Mutating a nanobody against a bacterial four helix bundle protein

Target sequence: MKRVYELDVYKLAESLSDMIWHDFDKWNKKVQYTVGYQIIRSSDSIAANIAEGYGRYTPADRKKFYLYSRGSLEETKTWLRKLIRRNVLSESTAKEYKTIIDKLGPKLNAFINSTKA

Starting nanobody (VHH): QVQLAESGGGLVQAGGSLRLSCAASGRNVIVNFMGWFRQAPGKERDFVAGIDVKHGVTYYADSVKGRFTITRDNYKNTLYLQMDSLKPEDTAVYYCKGKFTSLSNGGQFDVWGQGTLVTVSS

Folding the sequences together gives this model.
């Protein structure tokens, strides 16, 4: 049985949150204390909820946390939209995030759907 | 303290292939992410492909999936972009970009290369 950090969906979730963590340092303090704080929490929660579910005993418990992970992904998208609209992210950086999310989203949905409750 | 130098650009006919290289120079850094971007005349810089070095995950823009392959040589600290089935719309200046962490102070920073021109004739 694979460890959670060996799962492709987990690696993609961490790739997203690590990129956000990297870029956070470049943002001014107003952004860091507001939307920056929120997006760090929501993006880290994507992988954290996958790990929580992976450690649960029943399929129903597992699926519940995987759905929380998807909710955290949607919240992360919302904060990214605010960063883009507030001109915090360059256009090229926004396209990087879009490409990562476009790979992660379907993978997470497939992971959820493979979990029988 | 990190410099990126692209090479391998040039003129090629549609349907042809090119391989771009990006040599990273510098010490005392962790390489977090490396990627390729391109800027066509009169257009904004666009993402092409990237590697998350830590997780071993690659990303491709939809416009290049199945035609371009990104790879990295860890020993030479060199990033490659194999470009196959080239189209005139692939004509652009291609830039290498890296995201690094300094081992000296833990600071995170980005570096861009100078760019290499790829021209695809019909």
């Amino acid at each position: 049985m694979k460890r959670v950090y060996e799962l492709d969906v987990y690696k993609l979730a961490e790739s997203l949150s690590d990129m956000i963590w990297h870029d956070f340092d470049k943002w001014n303090k107003k952004v860091q204390y507001t939307v920056g704080y929120q997006i760090i929490r929501s993006s880290d929660s994507i992988a954290a909820n996958i790990a929580e579910g992976y450690g649960r005993y029943t399929p129903a418990d597992r699926k519940k946390f995987y759905l929380y992970s998807r909710g955290s992904l949607e919240e992360t998208k919302t904060w990214l939209r605010k960063l883009i609209r507030r001109n915090v992210l360059s256009e090229s950086t926004a396209k990087e995030y879009k490409t990562i999310i476009d790979k992660l989203g379907p993978k997470l949905n497939a992971f959820i759907n493979s979990t029988k409750a | 303290q990190v410099q990126l130098a692209e090479s391998g650009g040039g003129l090629v006919q549609a349907g042809g292939s090119l391989r771009l290289s990006c040599a990273a120079s510098g010490r005392n850094v962790i390489v977090n992410f490396m990627g390729w971007f391109r800027q066509a005349p009169g257009k904004e810089r666009d993402f092409v492909a990237g590697i998350d070095v830590k997780h071993g995950v690659t990303y491709y823009a939809d416009s290049v999936k199945g035609r371009f392959t990104i790879t990295r040589d860890n020993y030479k600290n060199t990033l490659y972009l194999q470009m196959d089935s080239l189209k005139p719309e692939d004509t652009a200046v291609y830039y290498c970009k890296g995201k690094f962490t300094s081992l000296s102070n833990g600071g995170q920073f980005d570096v861009w290369g100078q760019g290499t021109l790829v021209t695809v004739s019909s």

The site lay on the target's helices, in two stretches. One ran from Tyr5 to Lys26, mixing charged residues such as Lys11, Glu14 and Asp18 with Leu12, Ser15, Met19 and His22. The other ran from Ser92 to Lys103. Numbering is sequential along each chain, with no antibody scheme applied. Every structure here, and every gain, loss or tie, is a computed estimate rather than a measurement.

The first candidate changed histidine 55 to tyrosine in CDR2, where the histidine packed against the target's Lys11, Glu14 and Asp18 and hydrogen bonded to Glu14. The modelled complex appeared more stable than the starting one, and this became the running best. Tyr55 kept the Lys11 and Glu14 contacts, including the hydrogen bond, but left Asp18. The larger ring may have fitted better against those long side chains, though the contacts alone did not explain the gain.

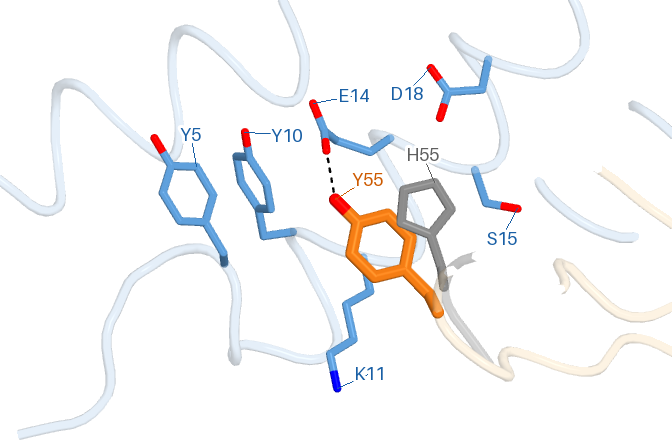
Histidine 55 (gray) to tyrosine (orange), with the target's residues, including Lys11, Glu14 and Asp18, in blue. Each close-up shows one of several predicted models, with close polar atoms joined by dashes; the text follows the consensus of the predictions, so the two can differ.

Next, tyrosine 55 to isoleucine was paired with phenylalanine 109 to tyrosine in CDR3. Tyr55 lay against the target's Lys11 and Glu14, while Phe109 only grazed its His22. This binder was predicted to be a weaker hit than the running best. Ile55 touched the target's Lys11 and Ser15 but lost Glu14, and Tyr109 remained peripheral. The missing hydrogen bond was a plausible cause, though the pair could not prove it.

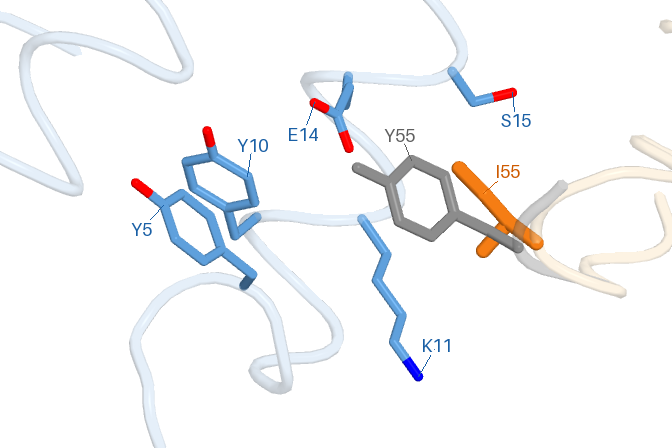
Tyrosine 55 to isoleucine, near the target's Lys11, Glu14 and Ser15.

Another candidate combined tyrosine 55 to lysine with lysine 99 to arginine. Tyr55 held the target's Glu14, and Lys99, in CDR3, packed on its Met19 and His22 and formed salt bridges with Asp23 and Glu96. One would expect this variant to bind far more weakly than the running best. No reliable pose emerged. Losing the ring or fitting in a bulkier charged group could each have been responsible.

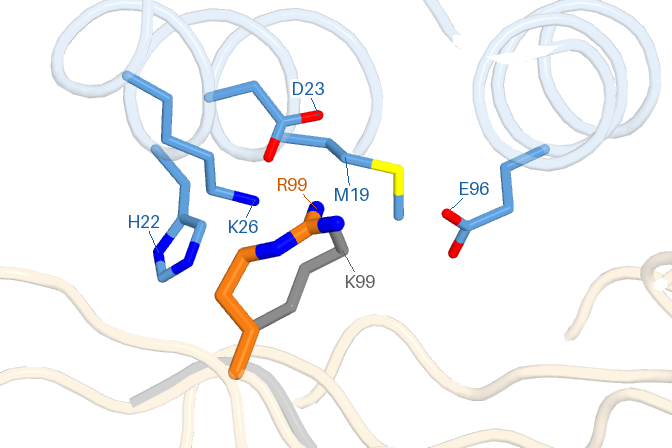
Lysine 99 to arginine, overlaid on the earlier pose, with the target's Met19, His22, Asp23 and Glu96.

In CDR2, valine 57 to glutamate came with threonine 58 to isoleucine. Val57 rested on the target's Lys11 and Leu12, and the backbone of Thr58 hydrogen bonded to its Lys103. The predicted interaction was far weaker than that of the running best, and the binder could not be placed with confidence. A charge beside a leucine may have been costly, but neither mutation was isolated.

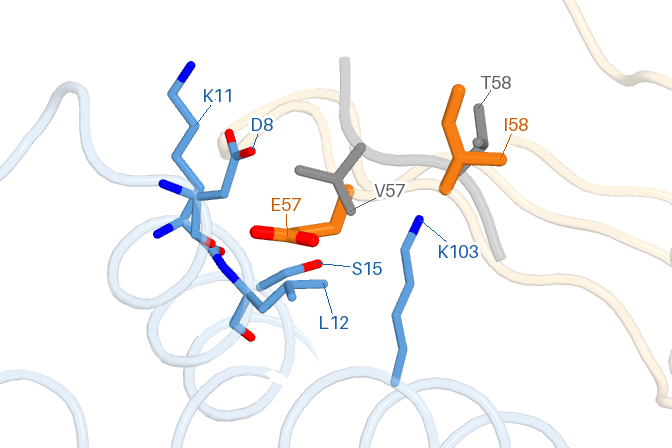
Valine 57 to glutamate and threonine 58 to isoleucine, overlaid on the earlier pose, near the target's Lys11, Leu12 and Lys103.

Threonine 58 to serine altered that same backbone partner of the target's Lys103 on its own. Predicted affinity went down. The hydrogen bond survived, so the contacts offered no explanation. Threonine's branched side chain may have helped hold the local backbone in shape.

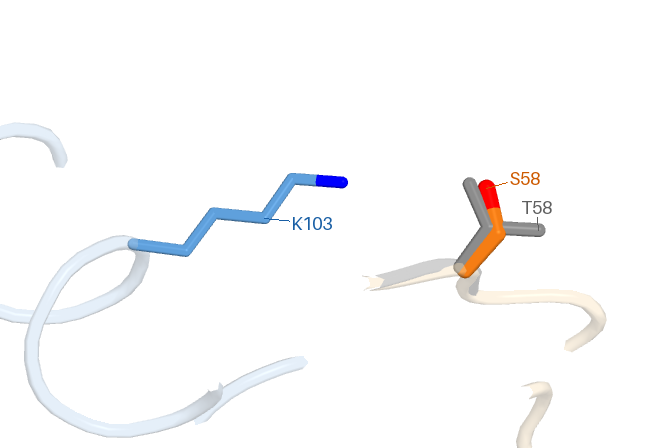
Threonine 58 to serine, beside the target's Lys103.

Phenylalanine 33 to isoleucine, in CDR1, was tried with tyrosine 55 to isoleucine. Phe33 spanned the target's Ser15, Asp18 and Met19, and Tyr55 covered its Lys11 and Glu14. The computed complex appeared far less stable than the running best. Ile33 reached only the target's Met19, and Ile55 only its Lys11. The smaller side chains probably left too much of the helix uncovered.

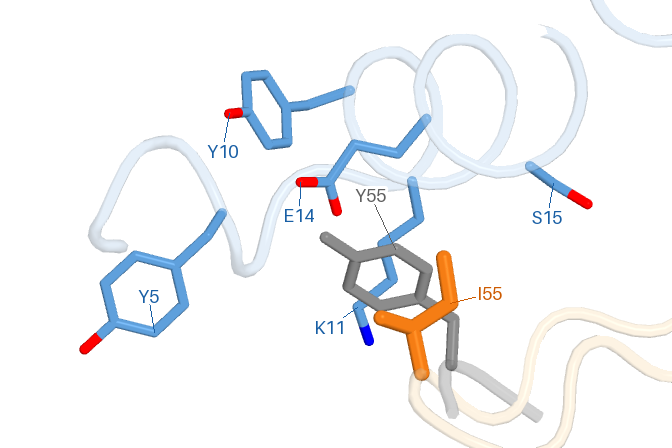
Tyrosine 55 to isoleucine, with the target's Tyr10, Lys11, Glu14 and Ser15.

Phenylalanine 33 to aspartate was then joined with phenylalanine 100 to tyrosine. Phe33 sat on the target's Ser15, Asp18 and Met19, whereas Phe100, in CDR3, just brushed its His22. The prediction was a far weaker hit than the running best, with no trustworthy pose. Aspartate was the likelier cause, since it would replace a ring with a negative charge beside the target's Asp18.

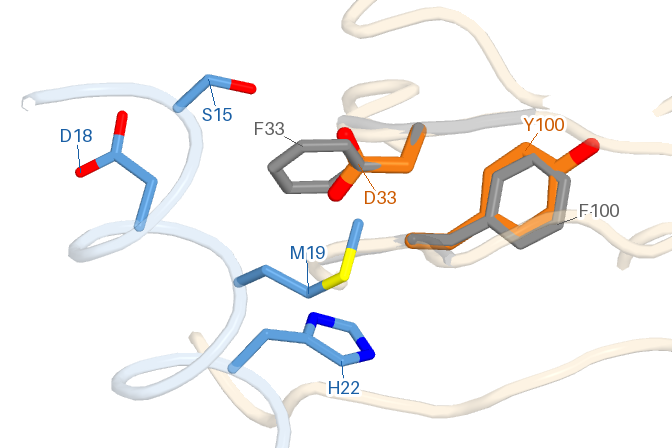
Phenylalanine 33 to aspartate and phenylalanine 100 to tyrosine, overlaid on the earlier pose, with the target's Ser15, Asp18, Met19 and His22.

The following candidate carried valine 57 to glutamine and lysine 99 to histidine. Val57 touched the target's Lys11 and Leu12, and Lys99 bridged its Asp23 and Glu96. One would expect far weaker binding than with the running best. The pose was uncertain. A short, mostly neutral histidine would struggle to keep those salt bridges, but the polar residue at 57 could also have mattered.

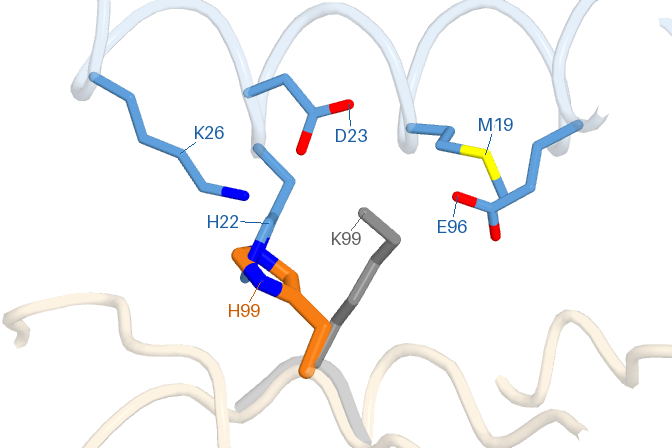
Lysine 99 to histidine, overlaid on the earlier pose, among the target's Met19, His22, Asp23 and Glu96.

Asparagine 32 to glutamine, in CDR1, and phenylalanine 109 to methionine changed residues that only skimmed the target's His22. The modelled interaction was far weaker than that of the running best, and no dependable pose was found. Such light contacts did not account for this, and an effect on loop shape was only a guess.

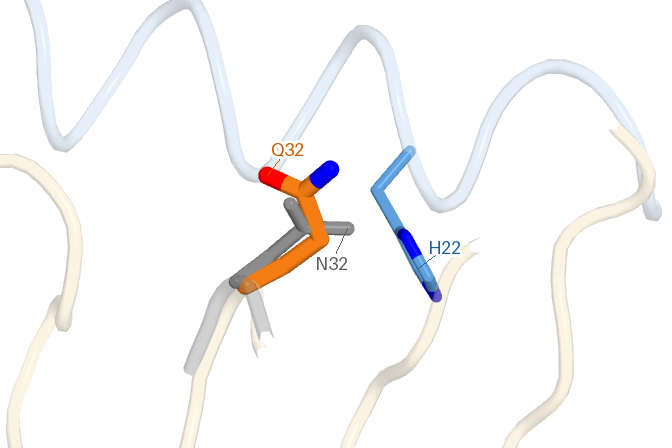
Asparagine 32 to glutamine, overlaid on the earlier pose, near the target's His22.

Phenylalanine 100 to arginine and phenylalanine 109 to leucine replaced two CDR3 rings at the fringe of the target's His22. Computed affinity went down. Arg100 gained a backbone hydrogen bond to that histidine and Leu109 stayed marginal, but the binder's Lys99 lost its packing on the target's Met19. The loop may have rearranged enough to outweigh the new bond.

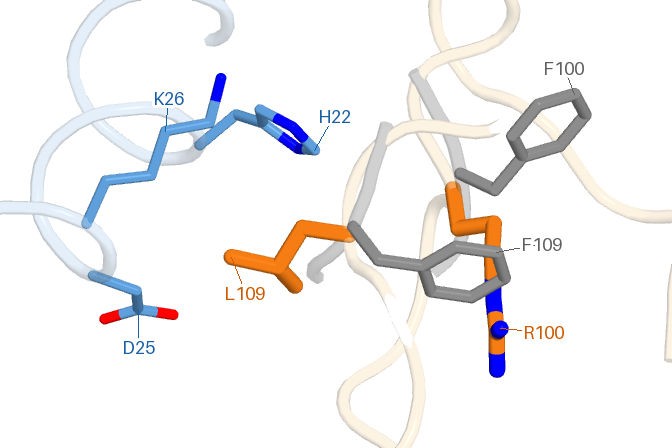
Phenylalanine 100 to arginine and phenylalanine 109 to leucine, with the target's His22, Asp25 and Lys26.

Phenylalanine 33 to leucine was a lone mutation of the ring lying across the target's Ser15, Asp18 and Met19. The predicted complex appeared far less stable than the running best. Leu33 touched only Met19, and the binder's Lys99 lost contact with that methionine. Hydrophobicity was apparently not enough here without the breadth of the ring.

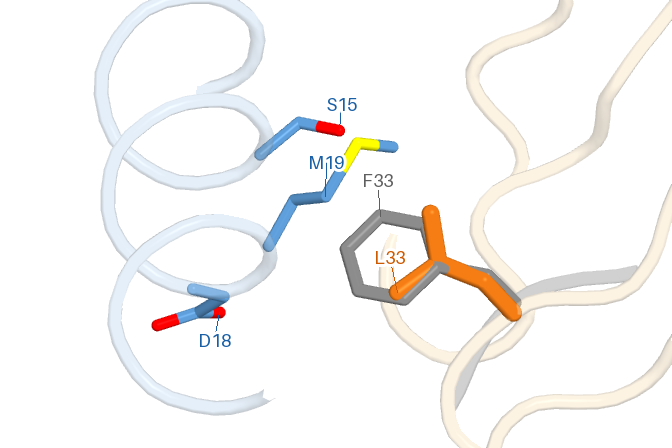
Phenylalanine 33 to leucine, against the target's Ser15, Asp18 and Met19.

Tyrosine 55 to glutamine was combined with tyrosine 59 to leucine in CDR2. Tyr55 contacted the target's Lys11 and Glu14, and Tyr59 packed on its Ile100. This binder came out as a far weaker predicted hit than the running best, without a credible pose. Losing aromatic surface on both stretches of the site may have been too much, though the shares were unknown.

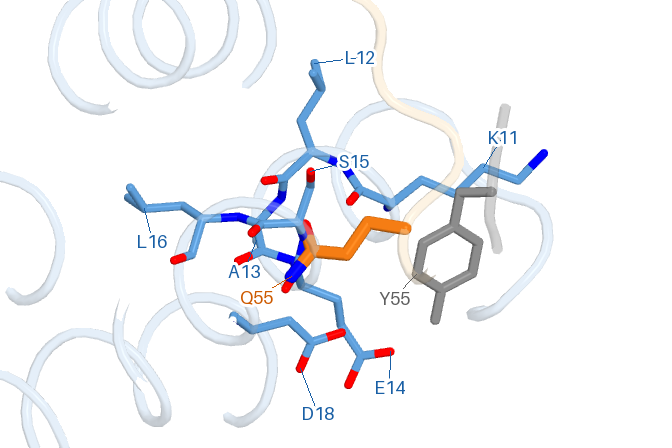
Tyrosine 55 to glutamine, overlaid on the earlier pose, near the target's Lys11, Glu14 and Ser15.

Valine 57 to asparagine, alone, replaced the side chain resting on the target's Lys11 and Leu12. One would expect this variant to bind far more weakly than the running best. Asn57 made no lasting contact and the pose shifted, with the binder's Phe37 and Asp52 losing their packing on the target's Ser92 and Ser15, respectively. This spot seemed to need a nonpolar group, consistent with the glutamate and glutamine candidates.

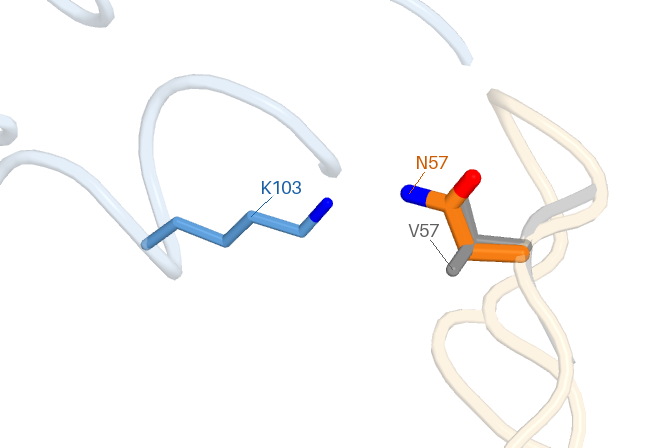
Valine 57 to asparagine, with the old binder overlaid on the new pose and the target's Lys103 drawn.

Phenylalanine 109 to arginine put a charge where the ring had grazed the target's His22. The predicted interaction roughly matched that of the running best, which stayed in place. Arg109 made a backbone hydrogen bond to that histidine, suggesting that the side chain itself contributed little.

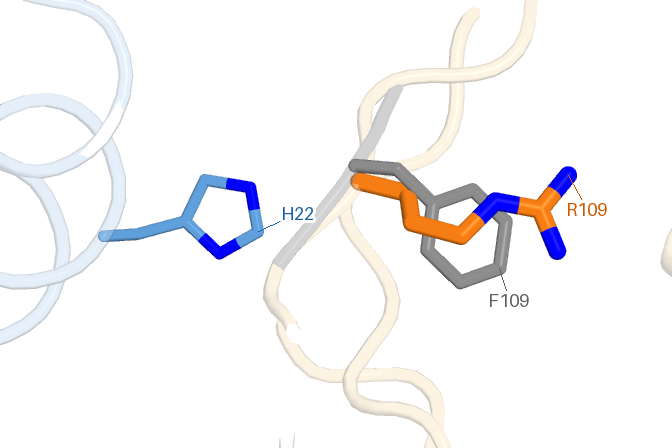
Phenylalanine 109 to arginine, beside the target's His22.

Valine 29 to alanine, in CDR1, came with glutamine 108 to asparagine, in CDR3. Val29 had no consistent target contact, and Gln108 packed on the target's His22. Predicted affinity went up, and both mutations were carried forward in the new running best. Asn108 kept that packing and added a hydrogen bond to the target's Asp25, while Ala29 stayed out of contact. The binder's Asp52 also no longer sat close to the like-charged target Asp18. The shorter amide may have been better placed to bond, but neither mutation was tested alone.

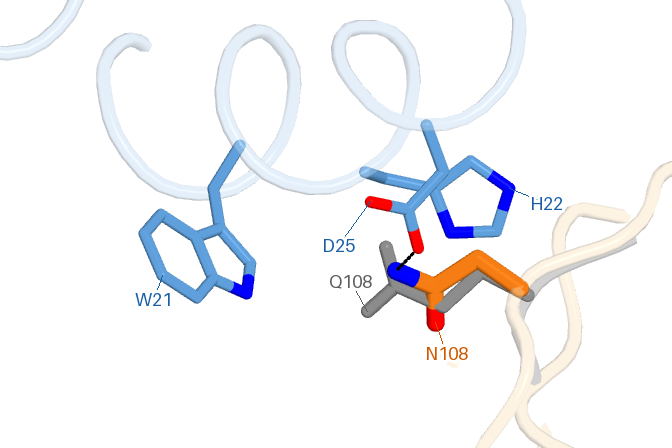
Glutamine 108 to asparagine, with the target's Trp21, His22 and Asp25.

On that background, tyrosine 55 to glutamate replaced the ring that packed on the target's Lys11 and hydrogen bonded to its Glu14. The modelled complex appeared far less stable than the running best and had no convincing pose. Repulsion from Glu14 was plausible, but lost aromatic packing better fitted the whole series at this position.

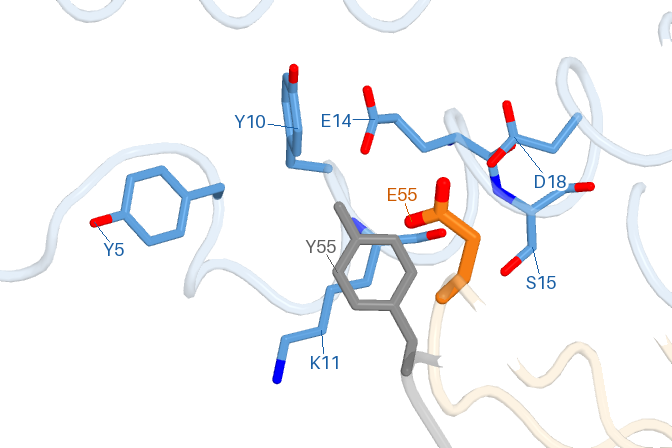
Tyrosine 55 to glutamate, overlaid on the earlier pose, near the target's Lys11, Glu14 and Asp18.

Phenylalanine 109 to tyrosine, in light contact with the target's His22, was now tried by itself. It was predicted to be a hit comparable to the running best and was not kept. Tyr109 made a backbone hydrogen bond to the histidine, as arginine had. This pointed to Ile55 as the likely cost in their earlier pairing.

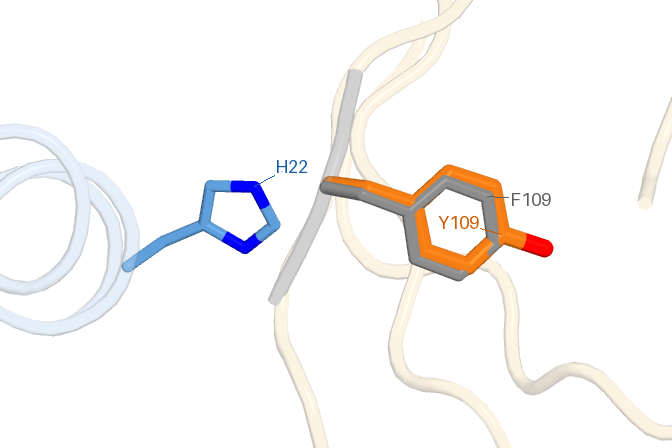
Phenylalanine 109 to tyrosine, next to the target's His22.

Phenylalanine 100 to tyrosine added a hydroxyl to the other ring brushing the target's His22. One would expect binding about as tight as with the running best, and the mutation was not kept. The contact remained slight. That tolerance supported blaming Asp33 for the earlier joint result.

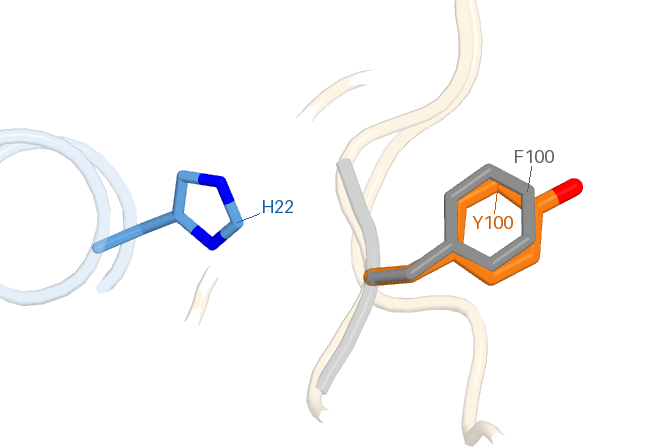
Phenylalanine 100 to tyrosine, beside the target's His22.

Phenylalanine 100 to tyrosine was also paired with leucine 103 to isoleucine in CDR3. Phe100 skimmed the target's His22, and the binder's Leu103 had no regular target contact. The computed interaction about matched that of the running best, which was retained. Neither residue gained a contact, probably because both lay outside the core of the interface.

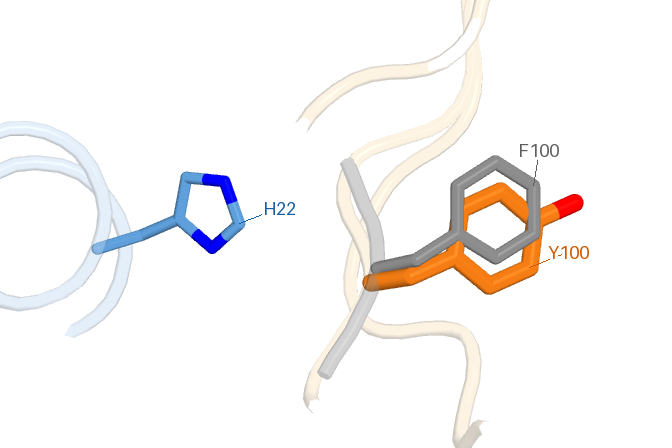
Phenylalanine 100 to tyrosine in the paired candidate, near the target's His22.

The best design overall carried valine 29 to alanine, histidine 55 to tyrosine and glutamine 108 to asparagine. It was predicted to bind far better than the start, with a confidently modelled interface.

Final sequence: QVQLAESGGGLVQAGGSLRLSCAASGRNAIVNFMGWFRQAPGKERDFVAGIDVKYGVTYYADSVKGRFTITRDNYKNTLYLQMDSLKPEDTAVYYCKGKFTSLSNGGNFDVWGQGTLVTVSS

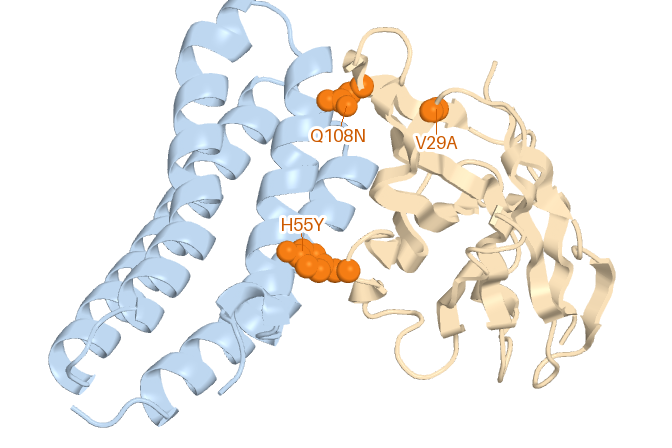
The whole final complex, with the target in pale blue, the binder in pale orange and the side chains that differ from the start as orange spheres.

For this target, the predictions favored aromatic rings along the helix, with the binder's Phe33 over the target's Ser15, Asp18 and Met19, and Tyr55 packed on its Lys11 and hydrogen bonded to its Glu14. They also favored a nonpolar valine at 57 against the target's Leu12, and threonine over serine at 58. In CDR3 they supported keeping Lys99 beside the target's Met19 and Asp23, and Asn108 reaching its Asp25, although both were judged only in pairs.

The binder's Tyr59 and Phe47 covered the target's second stretch around Glu96 and Thr99, while its Asp46 and Asp110 formed salt bridges with the target's Lys95 and Lys26, respectively. None of these was tested alone. Binder positions 100 and 109 accepted tyrosine, and 109 arginine, without predicted gain. The changes to avoid, by these predictions, were nonaromatic residues at 33 or 55, polar or charged ones at 57, and removing both CDR3 rings at once.